# Designing an antibody Fv against a bacterial deaminase-domain protein

The target is a bacterial CMP/dCMP-type deaminase domain-containing protein.

Target sequence: MEQKLFQAAKVFMESRYPTGWGGVAALATESGKILISVAPETGNDALSLCMEVGACLEAHKINEKITHSLCICRESEHSNILILTPCGICQERLSYWGGDVLVAVSTAENKLLFKPLRELMPYHWSIVNGVQL

Starting Fv, numbered sequentially along each chain: VH: DVQLQESGPSLVKPSQTLSLTCSVTGDPDKVHRLSWIRKFPGNRLEYMGYVISEEYIIYNPSLKSRISITRDTSKNQYYLDLNSVTTEDTATYYCANTAGTYWGQGTLVTVSA VL: DIVLTQSPATLSVTPGNSVSLSCRASQSIRGFLHWYQQKSHESPRLLIKYATTRVSGIPSRFRGRGRGTRFRLSINSVETEDFGMYFCQQSYSSSYTFGGGTKLEIK

The two are predicted to dock like this:
Amino acid sequence: MEQKLFQAAKVFMESRYPTGWGGVAALATESGKILISVAPETGNDALSLCMEVGACLEAHKINEKITHSLCICRESEHSNILILTPCGICQERLSYWGGDVLVAVSTAENKLLFKPLRELMPYHWSIVNGVQL
Amino acid sequence: DVQLQESGPSLVKPSQTLSLTCSVTGDPDKVHRLSWIRKFPGNRLEYMGYVISEEYIIYNPSLKSRISITRDTSKNQYYLDLNSVTTEDTATYYCANTAGTYWGQGTLVTVSA
Amino acid sequence: DIVLTQSPATLSVTPGNSVSLSCRASQSIRGFLHWYQQKSHESPRLLIKYATTRVSGIPSRFRGRGRGTRFRLSINSVETEDFGMYFCQQSYSSSYTFGGGTKLEIK
């Protein structure tokens, strides 16, 4: 699934953003579906949406659990594809599906590496309400 | 078209290790998370553990000291080892994808002296 | 661990009548509850995922509802092939658990 997810994100990014900056999120569900989403750039940071949001909403609409999340970007068609750790807001959104969600993380080698979401949030605030990731 | 099949011994002596294999045939991407579940006499089901990736396995806390789940990707096989078994481990053992849509037929393992 | 309590333990029904099976969670599991049927000598069969969504191929007489701590499985106009065990299962916590089951039998 991990390599399949990366390849799906890459193919879509090259098609949707053939030149210049491109960024894509690809999420996998429990049934093996791959959900691709992108986000518009906004001039107001309060209106910014993470690339994952579209696929998160689609997963909830079809009532399926997210198992994997991957974000990639590149500065241009001549740049290396970078794997991005989800930001804190996206980590919180993904936590709806629990700490077992595997998220692709940034590494110094820029390798395809997935970690359980709970490892990114080891002190998640929900524990005060009796909820562990 | 995915098929799951459990295999292993049907009789294990107390204190020994129960070892089972789940063989996956068909598209392995449709079974990317695999679970082991057992059914006791009296129709009680217990979730034993599941594989979320090659490096990450979730175990039932009550079994954590004596359970191991491993995978051989080259053979499309998953393995269950349960150490130090007692007669209370007598059950029908199933493998299933974690989504619950594909199940093996189950294998009865009896723990008896 | 999240405890799922199913009631009743046994439910006797005449075919053609409707029934409702209960599953109660010891804490909120939001919508992360699933319903299985298991007949004698068969593997469990997933009926309803995520409290309300019927799995492909499941007859429309099966209906799931509920959220939080209280869930129900309804079977409208029970048919003879519906007799067997019914289990709920939660996937809210990483420690998945099953309910104790409800036996549906002919009256």

Every structure and binding effect described here comes from computation, and none has been measured.

## Step 1

What do VH Y56→H and VL R30→F, F32→W and Y50→L together do to binding?

Prediction: They impair it. In the starting design, VH Y56 hydrogen-bonds to target K115 and rests against P116 and E119. VL R30 and F32 lie against target Y96, with F32 also reaching W97, while VL Y50 hydrogen-bonds to target E30. The variant has no reliable bound structure, so no single swap can be blamed. The starting design remains the running best.

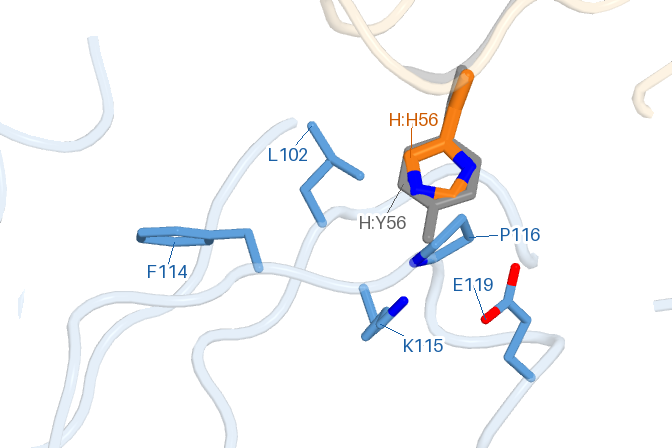
VH Y56→H near target K115, P116 and E119, with the old side chain gray, the new one orange and target residues blue. In every panel, a dashed line is a polar contact in that particular model; the text counts only contacts that most of the models share.

## Step 2

How would you describe the impact of VH I52→L on binding?

Prediction: Negligible, most likely. This CDR-H2 position rests against target D100 with either side chain, as suits two isomers of similar greasiness. Hydrogen bonds appear elsewhere, to target E30 and K65, and VH Y50 loses its packing against target D100, with no net benefit. The swap is not kept.

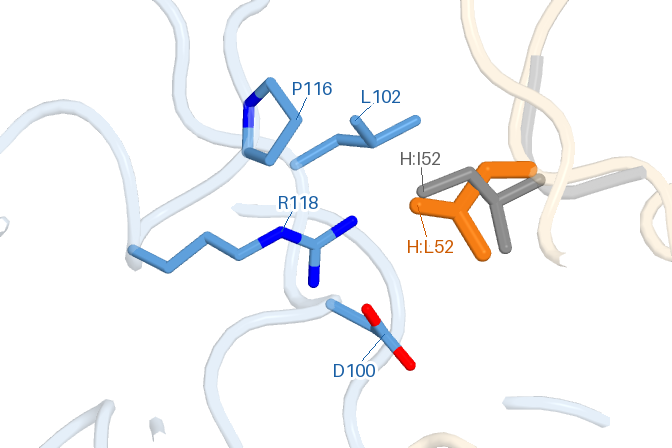
VH I52→L beside target D100, L102, P116 and R118.

## Step 3

Claim: the VL S91→D variant is predicted to bind better than the running best. Agree or disagree?

Prediction: Agree, it binds better. The serine in CDR-L3 only grazes target K65. Aspartate forms a salt bridge with that lysine and a backbone hydrogen bond as well, while VL Y50 gains a bond to the lysine's backbone. Placing a negative charge beside a positive one is the likely source of the gain. VL D91 joins the running best.

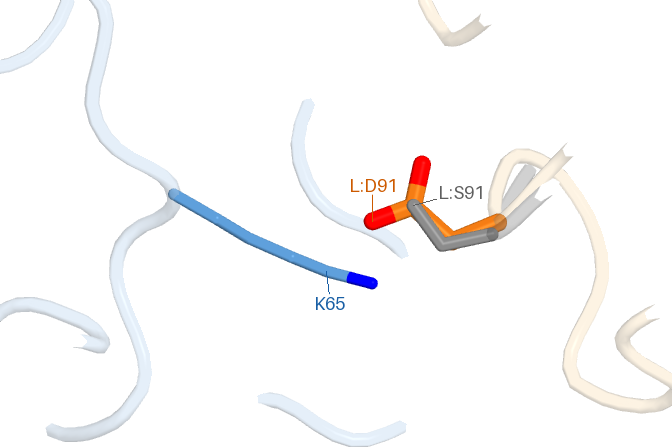
VL S91→D beside target K65.

## Step 4

Does VL Y50→F weaken the interaction with the target?

Prediction: No, the interaction tightens. The CDR-L2 tyrosine hydrogen-bonds to target E30 and the K65 backbone, and leans on E30, N63 and K65. Phenylalanine, lacking the hydroxyl, keeps only the contact with N63, and VH T98 now bonds to target E30.

The ring may sit more comfortably without a polar tip to accommodate, though the contacts alone do not explain the gain. VL F50 is carried forward.

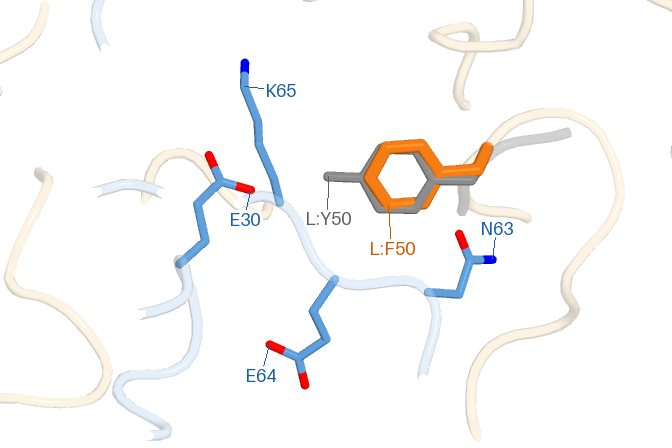
VL Y50→F among target E30, N63, E64 and K65.

## Step 5

Explain what VH D29→H does to binding.

Prediction: It impairs binding severely. The CDR-H1 aspartate forms a salt bridge with target K4 and nestles against M1 and K4. Histidine, bulkier and mostly uncharged, finds no lasting partner. Nearby, VH H32 loses its contacts with target E30 and T67, and VH T98 loses its bond to E30. The charge pair probably helps hold the whole loop in place. VH D29 stays.

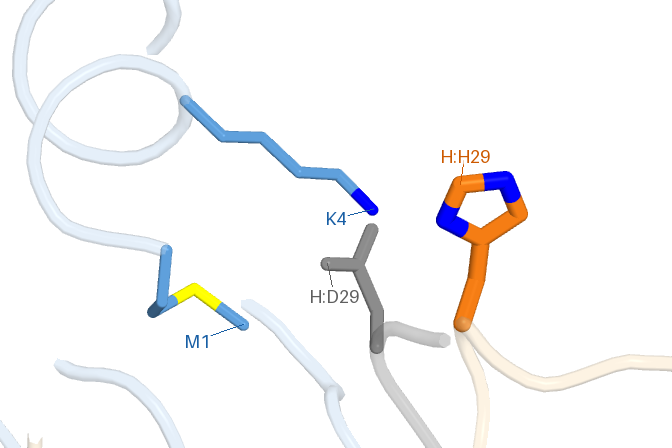
VH D29→H near target M1 and K4.

## Step 6

What impact would you expect from combining VH D29→N, K30→Y and I52→L with VL F32→L?

Prediction: Strongly negative, most likely. No dependable complex emerges. Asparagine removes the charge that pairs with target K4, and VL L32 removes the ring lying against target Y96 and W97. VH K30 had only brushed target E30 and S31, and VH I52→L was neutral alone. Step 5 makes the lost charge a suspect, but this combination cannot prove it. The running best is unchanged.

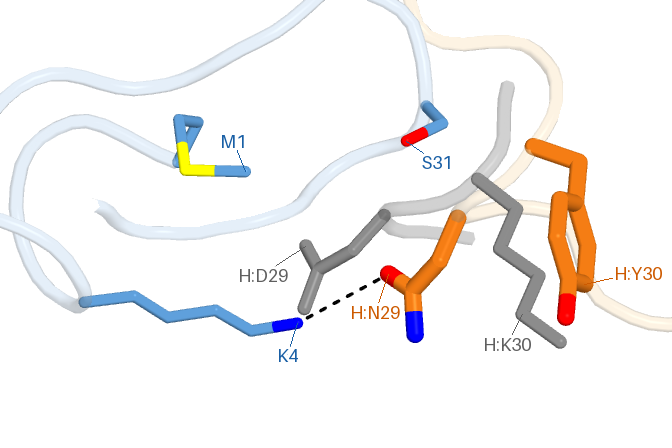
VH D29→N and K30→Y near target M1, K4 and S31.

## Step 7

Claim: VL V55→L gives better predicted binding than the running best. Agree or disagree?

Prediction: Disagree; it's about equal. Neither side chain at this CDR-L2 position holds a contact with the target, so the extra carbon has little to act on. Target E30 trades its hydrogen bond with VH T98 for a salt bridge with VL K49, to no overall effect. The valine stays.

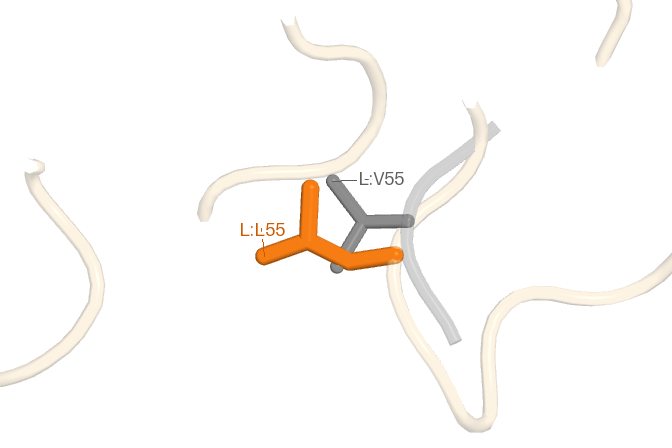
VL V55→L, with no target residue near enough to show.

## Step 8

Do VH Y56→K and T98→K, together with VL F32→L and Y92→R, weaken the interaction?

Prediction: Yes, greatly. The variant cannot be placed on the target with any certainty. It gives up the rings that meet target K115 and P116 (VH Y56), Y96 and W97 (VL F32) and V131 (VL Y92), along with the threonine that bonds to E30.

It also adds positive charge, including a lysine where VH Y56 faced target K115. Lost packing and repulsion are both plausible causes. None of these swaps is kept.

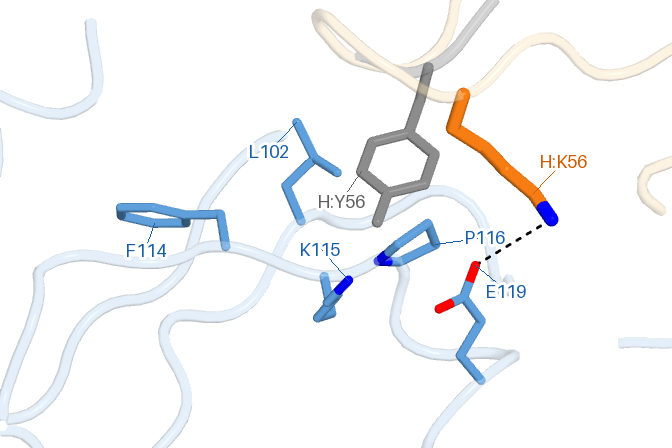
VH Y56→K near target L102, K115, P116 and E119.

## Step 9

Explain how VH K30→A, H32→D and A99→S, plus VL F50→Y, affect binding.

Prediction: They impair it. VH H32 had rested against target M1 and E30 and hydrogen-bonded to T67, whereas aspartate merely skims M1 and H68. VH A30 makes no lasting contact, and VH S99 meets target E30 as alanine did.

The restored VL Y50 regains its bond to target E30, while VH T98 loses its own. Undoing step 4 probably costs something, as may losing the histidine, but their shares cannot be separated. The running best stands.

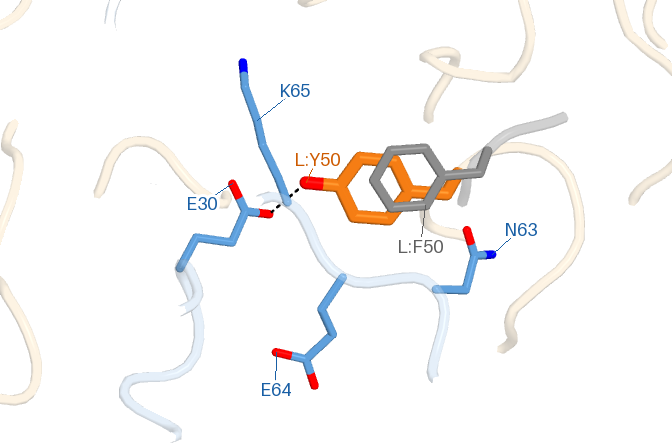
VL F50→Y among target E30, N63, E64 and K65.

## Step 10

How would you describe the effect of VL Y96→Q on binding?

Prediction: Negative, most likely. This CDR-L3 tyrosine hydrogen-bonds to target K65. Glutamine can form hydrogen bonds too, yet here it settles on no target residue, and other contacts do not change. The longer, rigid tyrosine apparently delivers its hydroxyl to a spot the flexible amide misses. VL Y96 is retained.

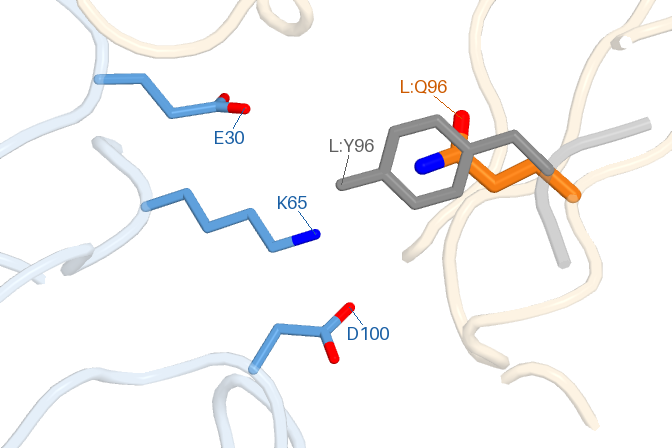
VL Y96→Q near target E30, K65 and D100.

## Step 11

Claim: VH I52→L, now made alongside VL D91 and F50, improves predicted binding. Agree or disagree?

Prediction: Disagree; it's about equal. Leucine again lies against target D100 just as isoleucine does, and this time nothing shifts elsewhere. The position seems indifferent to where the side chain branches. The running best keeps isoleucine.

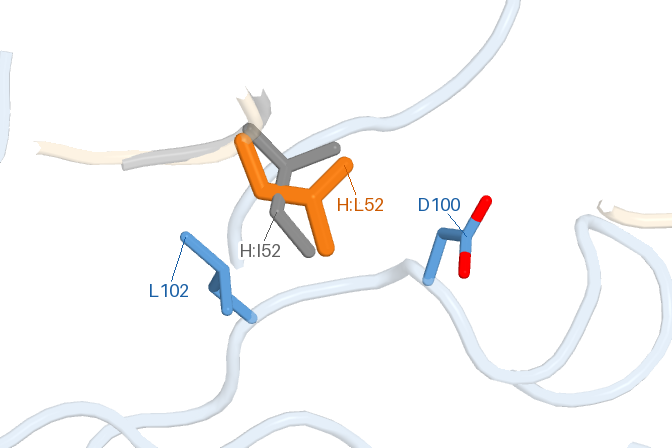
VH I52→L beside target D100 and L102.

## Step 12

Is the interaction weakened by VH R33→T and I52→V with VL F50→L and D91→N?

Prediction: Yes, by a wide margin. No trustworthy binding arrangement is found. VH R33 in CDR-H1 had hydrogen-bonded to the backbone of target T67 and D100, a span threonine is too short to cover. VL N91 gives up the charge gained in step 3, while VH V52 and VL L50 shrink the side chains facing target D100 and N63. Any of these could contribute, and all are discarded.

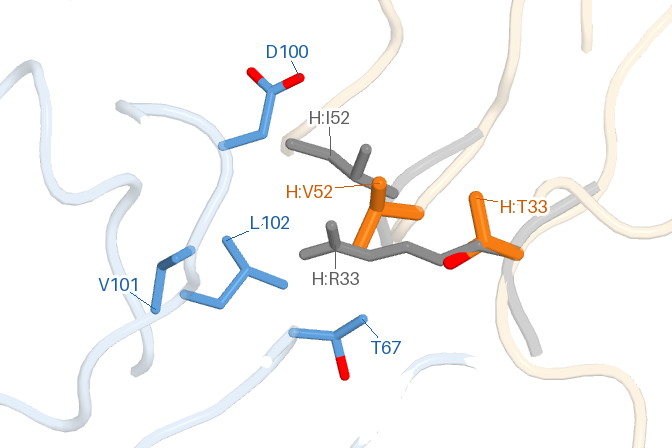
VH R33→T and I52→V, overlaid on the earlier design's pose, near target T67, D100, V101 and L102.

## Step 13

What do VH I52→L and I57→A, combined with VL F32→W and Y92→F, do to binding?

Prediction: They enhance it. In CDR-L1, the larger ring of VL W32 keeps target Y96 and W97 and also reaches K65. VH L52 now touches target L102 as well as D100, and VH I58 comes to rest against D100. VH 57 is out of contact before and after, while VL F92 loses the tyrosine's contact with target V131.

Broader packing is a reasonable explanation, but no swap earns the credit alone: VH L52 was neutral by itself, and VL W32 also appeared in the unsuccessful step 1. All four enter the running best.

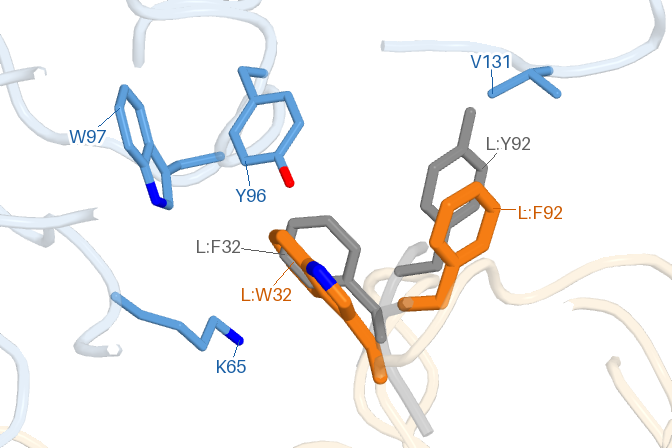
VL F32→W and Y92→F near target K65, Y96, W97 and V131.

## Step 14

How would you judge the impact of VL F50→M on binding?

Prediction: Negative, most likely. In the running best, phenylalanine lies against both target N63 and K65. Methionine keeps N63 and adds a backbone hydrogen bond to it, but lets go of K65. New links from VH D29 to the target M1 backbone and from VL K49 to target E64 do not compensate. Together with step 4, this suggests that the site prefers a flat ring without a hydroxyl. VL F50 stays.

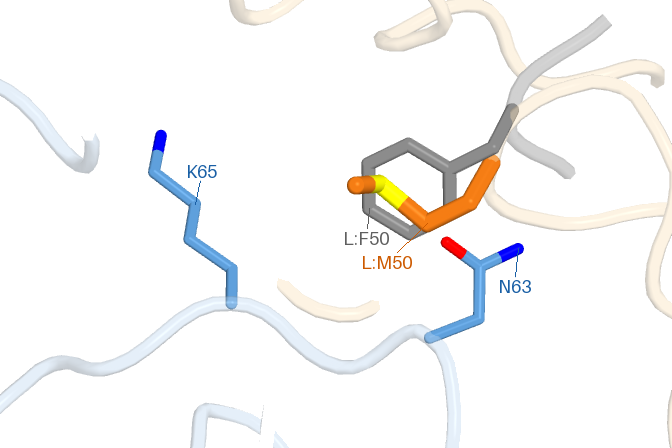
VL F50→M beside target N63 and K65.

## Step 15

Claim: a variant with VH K30→R, R33→T and Y50→W and VL R30→K is predicted to beat the running best. Agree or disagree?

Prediction: Disagree; it binds far worse. Its position on the target is left unresolved. The swaps replace residues that hydrogen-bond to the backbone of target T67 and D100 (VH R33), to D100 (VH Y50) and to the Y96 backbone (VL R30). VH K30 was only marginally involved. VH R33→T is shared with step 12, which is suggestive without isolating it. Nothing is carried forward.

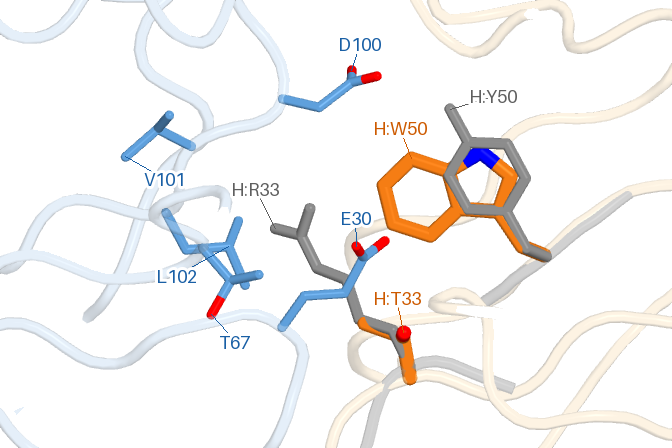
VH R33→T and Y50→W, overlaid on the earlier design's pose, near target E30, T67, D100 and L102.

## Step 16

Does VH R33→K weaken the interaction?

Prediction: Yes, it weakens it sharply. Lysine keeps the positive charge and even forms a salt bridge with target D100. However, it loses arginine's hydrogen bonds to the T67 and D100 backbone and sits near the like charge of target K65. VH H32 shifts its contacts, and VH I58 and T98 lose their hold on target D100 and E30, respectively.

Charge alone seems insufficient: arginine's broad guanidinium group can bridge backbone oxygens that lysine's amine does not. VH R33 remains.

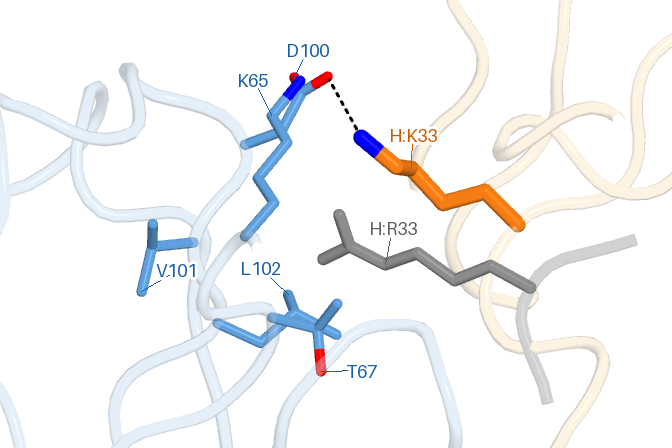
VH R33→K among target K65, T67, D100, V101 and L102.

## Step 17

Explain what VH R33→D and Y50→V, with VL R30→Y and W32→M, do to binding.

Prediction: They impair it severely. No credible complex is obtained. Aspartate at VH 33 cannot donate arginine's hydrogen bonds and would bring negative charge near target D100, to which VH V50 cannot hydrogen-bond either. The VL swaps remove the arginine and the ring that meet target Y96. Step 16 suggests that losing VH R33 could be enough, though the others may add to the damage. The running best is unchanged.

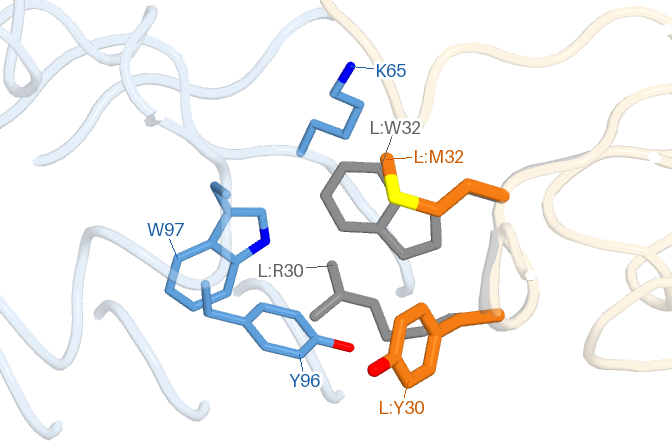
VL W32→M and R30→Y, overlaid on the earlier design's pose, near target K65, Y96 and W97.

## What this target wants from a binder

The overall best is the design from step 13, carrying VH I52→L and I57→A and VL F32→W, Y50→F, S91→D and Y92→F. It is predicted to bind far better than the start, with a confidently modelled interface.

Final sequence: VH: DVQLQESGPSLVKPSQTLSLTCSVTGDPDKVHRLSWIRKFPGNRLEYMGYVLSEEYAIYNPSLKSRISITRDTSKNQYYLDLNSVTTEDTATYYCANTAGTYWGQGTLVTVSA VL: DIVLTQSPATLSVTPGNSVSLSCRASQSIRGWLHWYQQKSHESPRLLIKFATTRVSGIPSRFRGRGRGTRFRLSINSVETEDFGMYFCQQDFSSSYTFGGGTKLEIK

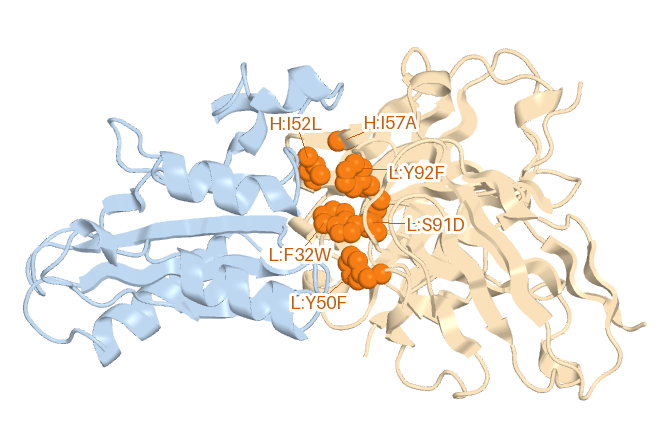
The final complex, with the target pale blue, the binder pale orange and side chains that differ from the start as orange spheres.

The predictions most strongly favor arginine at VH 33, bridging the backbone of target T67 and D100, and aspartate at VH 29, paired with target K4. Around target K65, they favor aspartate at VL 91 for its charge, tyrosine at VL 96 for its hydrogen bond, and phenylalanine at VL 50, which also covers target N63.

Other preferences are less certain because they were probed only in combination. These include a large aromatic at VL 32 against target Y96 and W97, arginine at VL 30 beside target Y96, histidine at VH 32 against target M1 and E30, and tyrosines at VH 50 and 56 for target D100 and K115. Isoleucine and leucine both serve at VH 52, and a conservative swap at VL 55, away from the target, changes little.

The predictions argue against removing the charges that meet target K4 and K65, treating lysine as a substitute for VH R33, or trading the rings at VL 50 and 96 for flexible chains. They also caution against judging a swap by its new hydrogen bonds alone, since the favored residue at VL 50 makes none.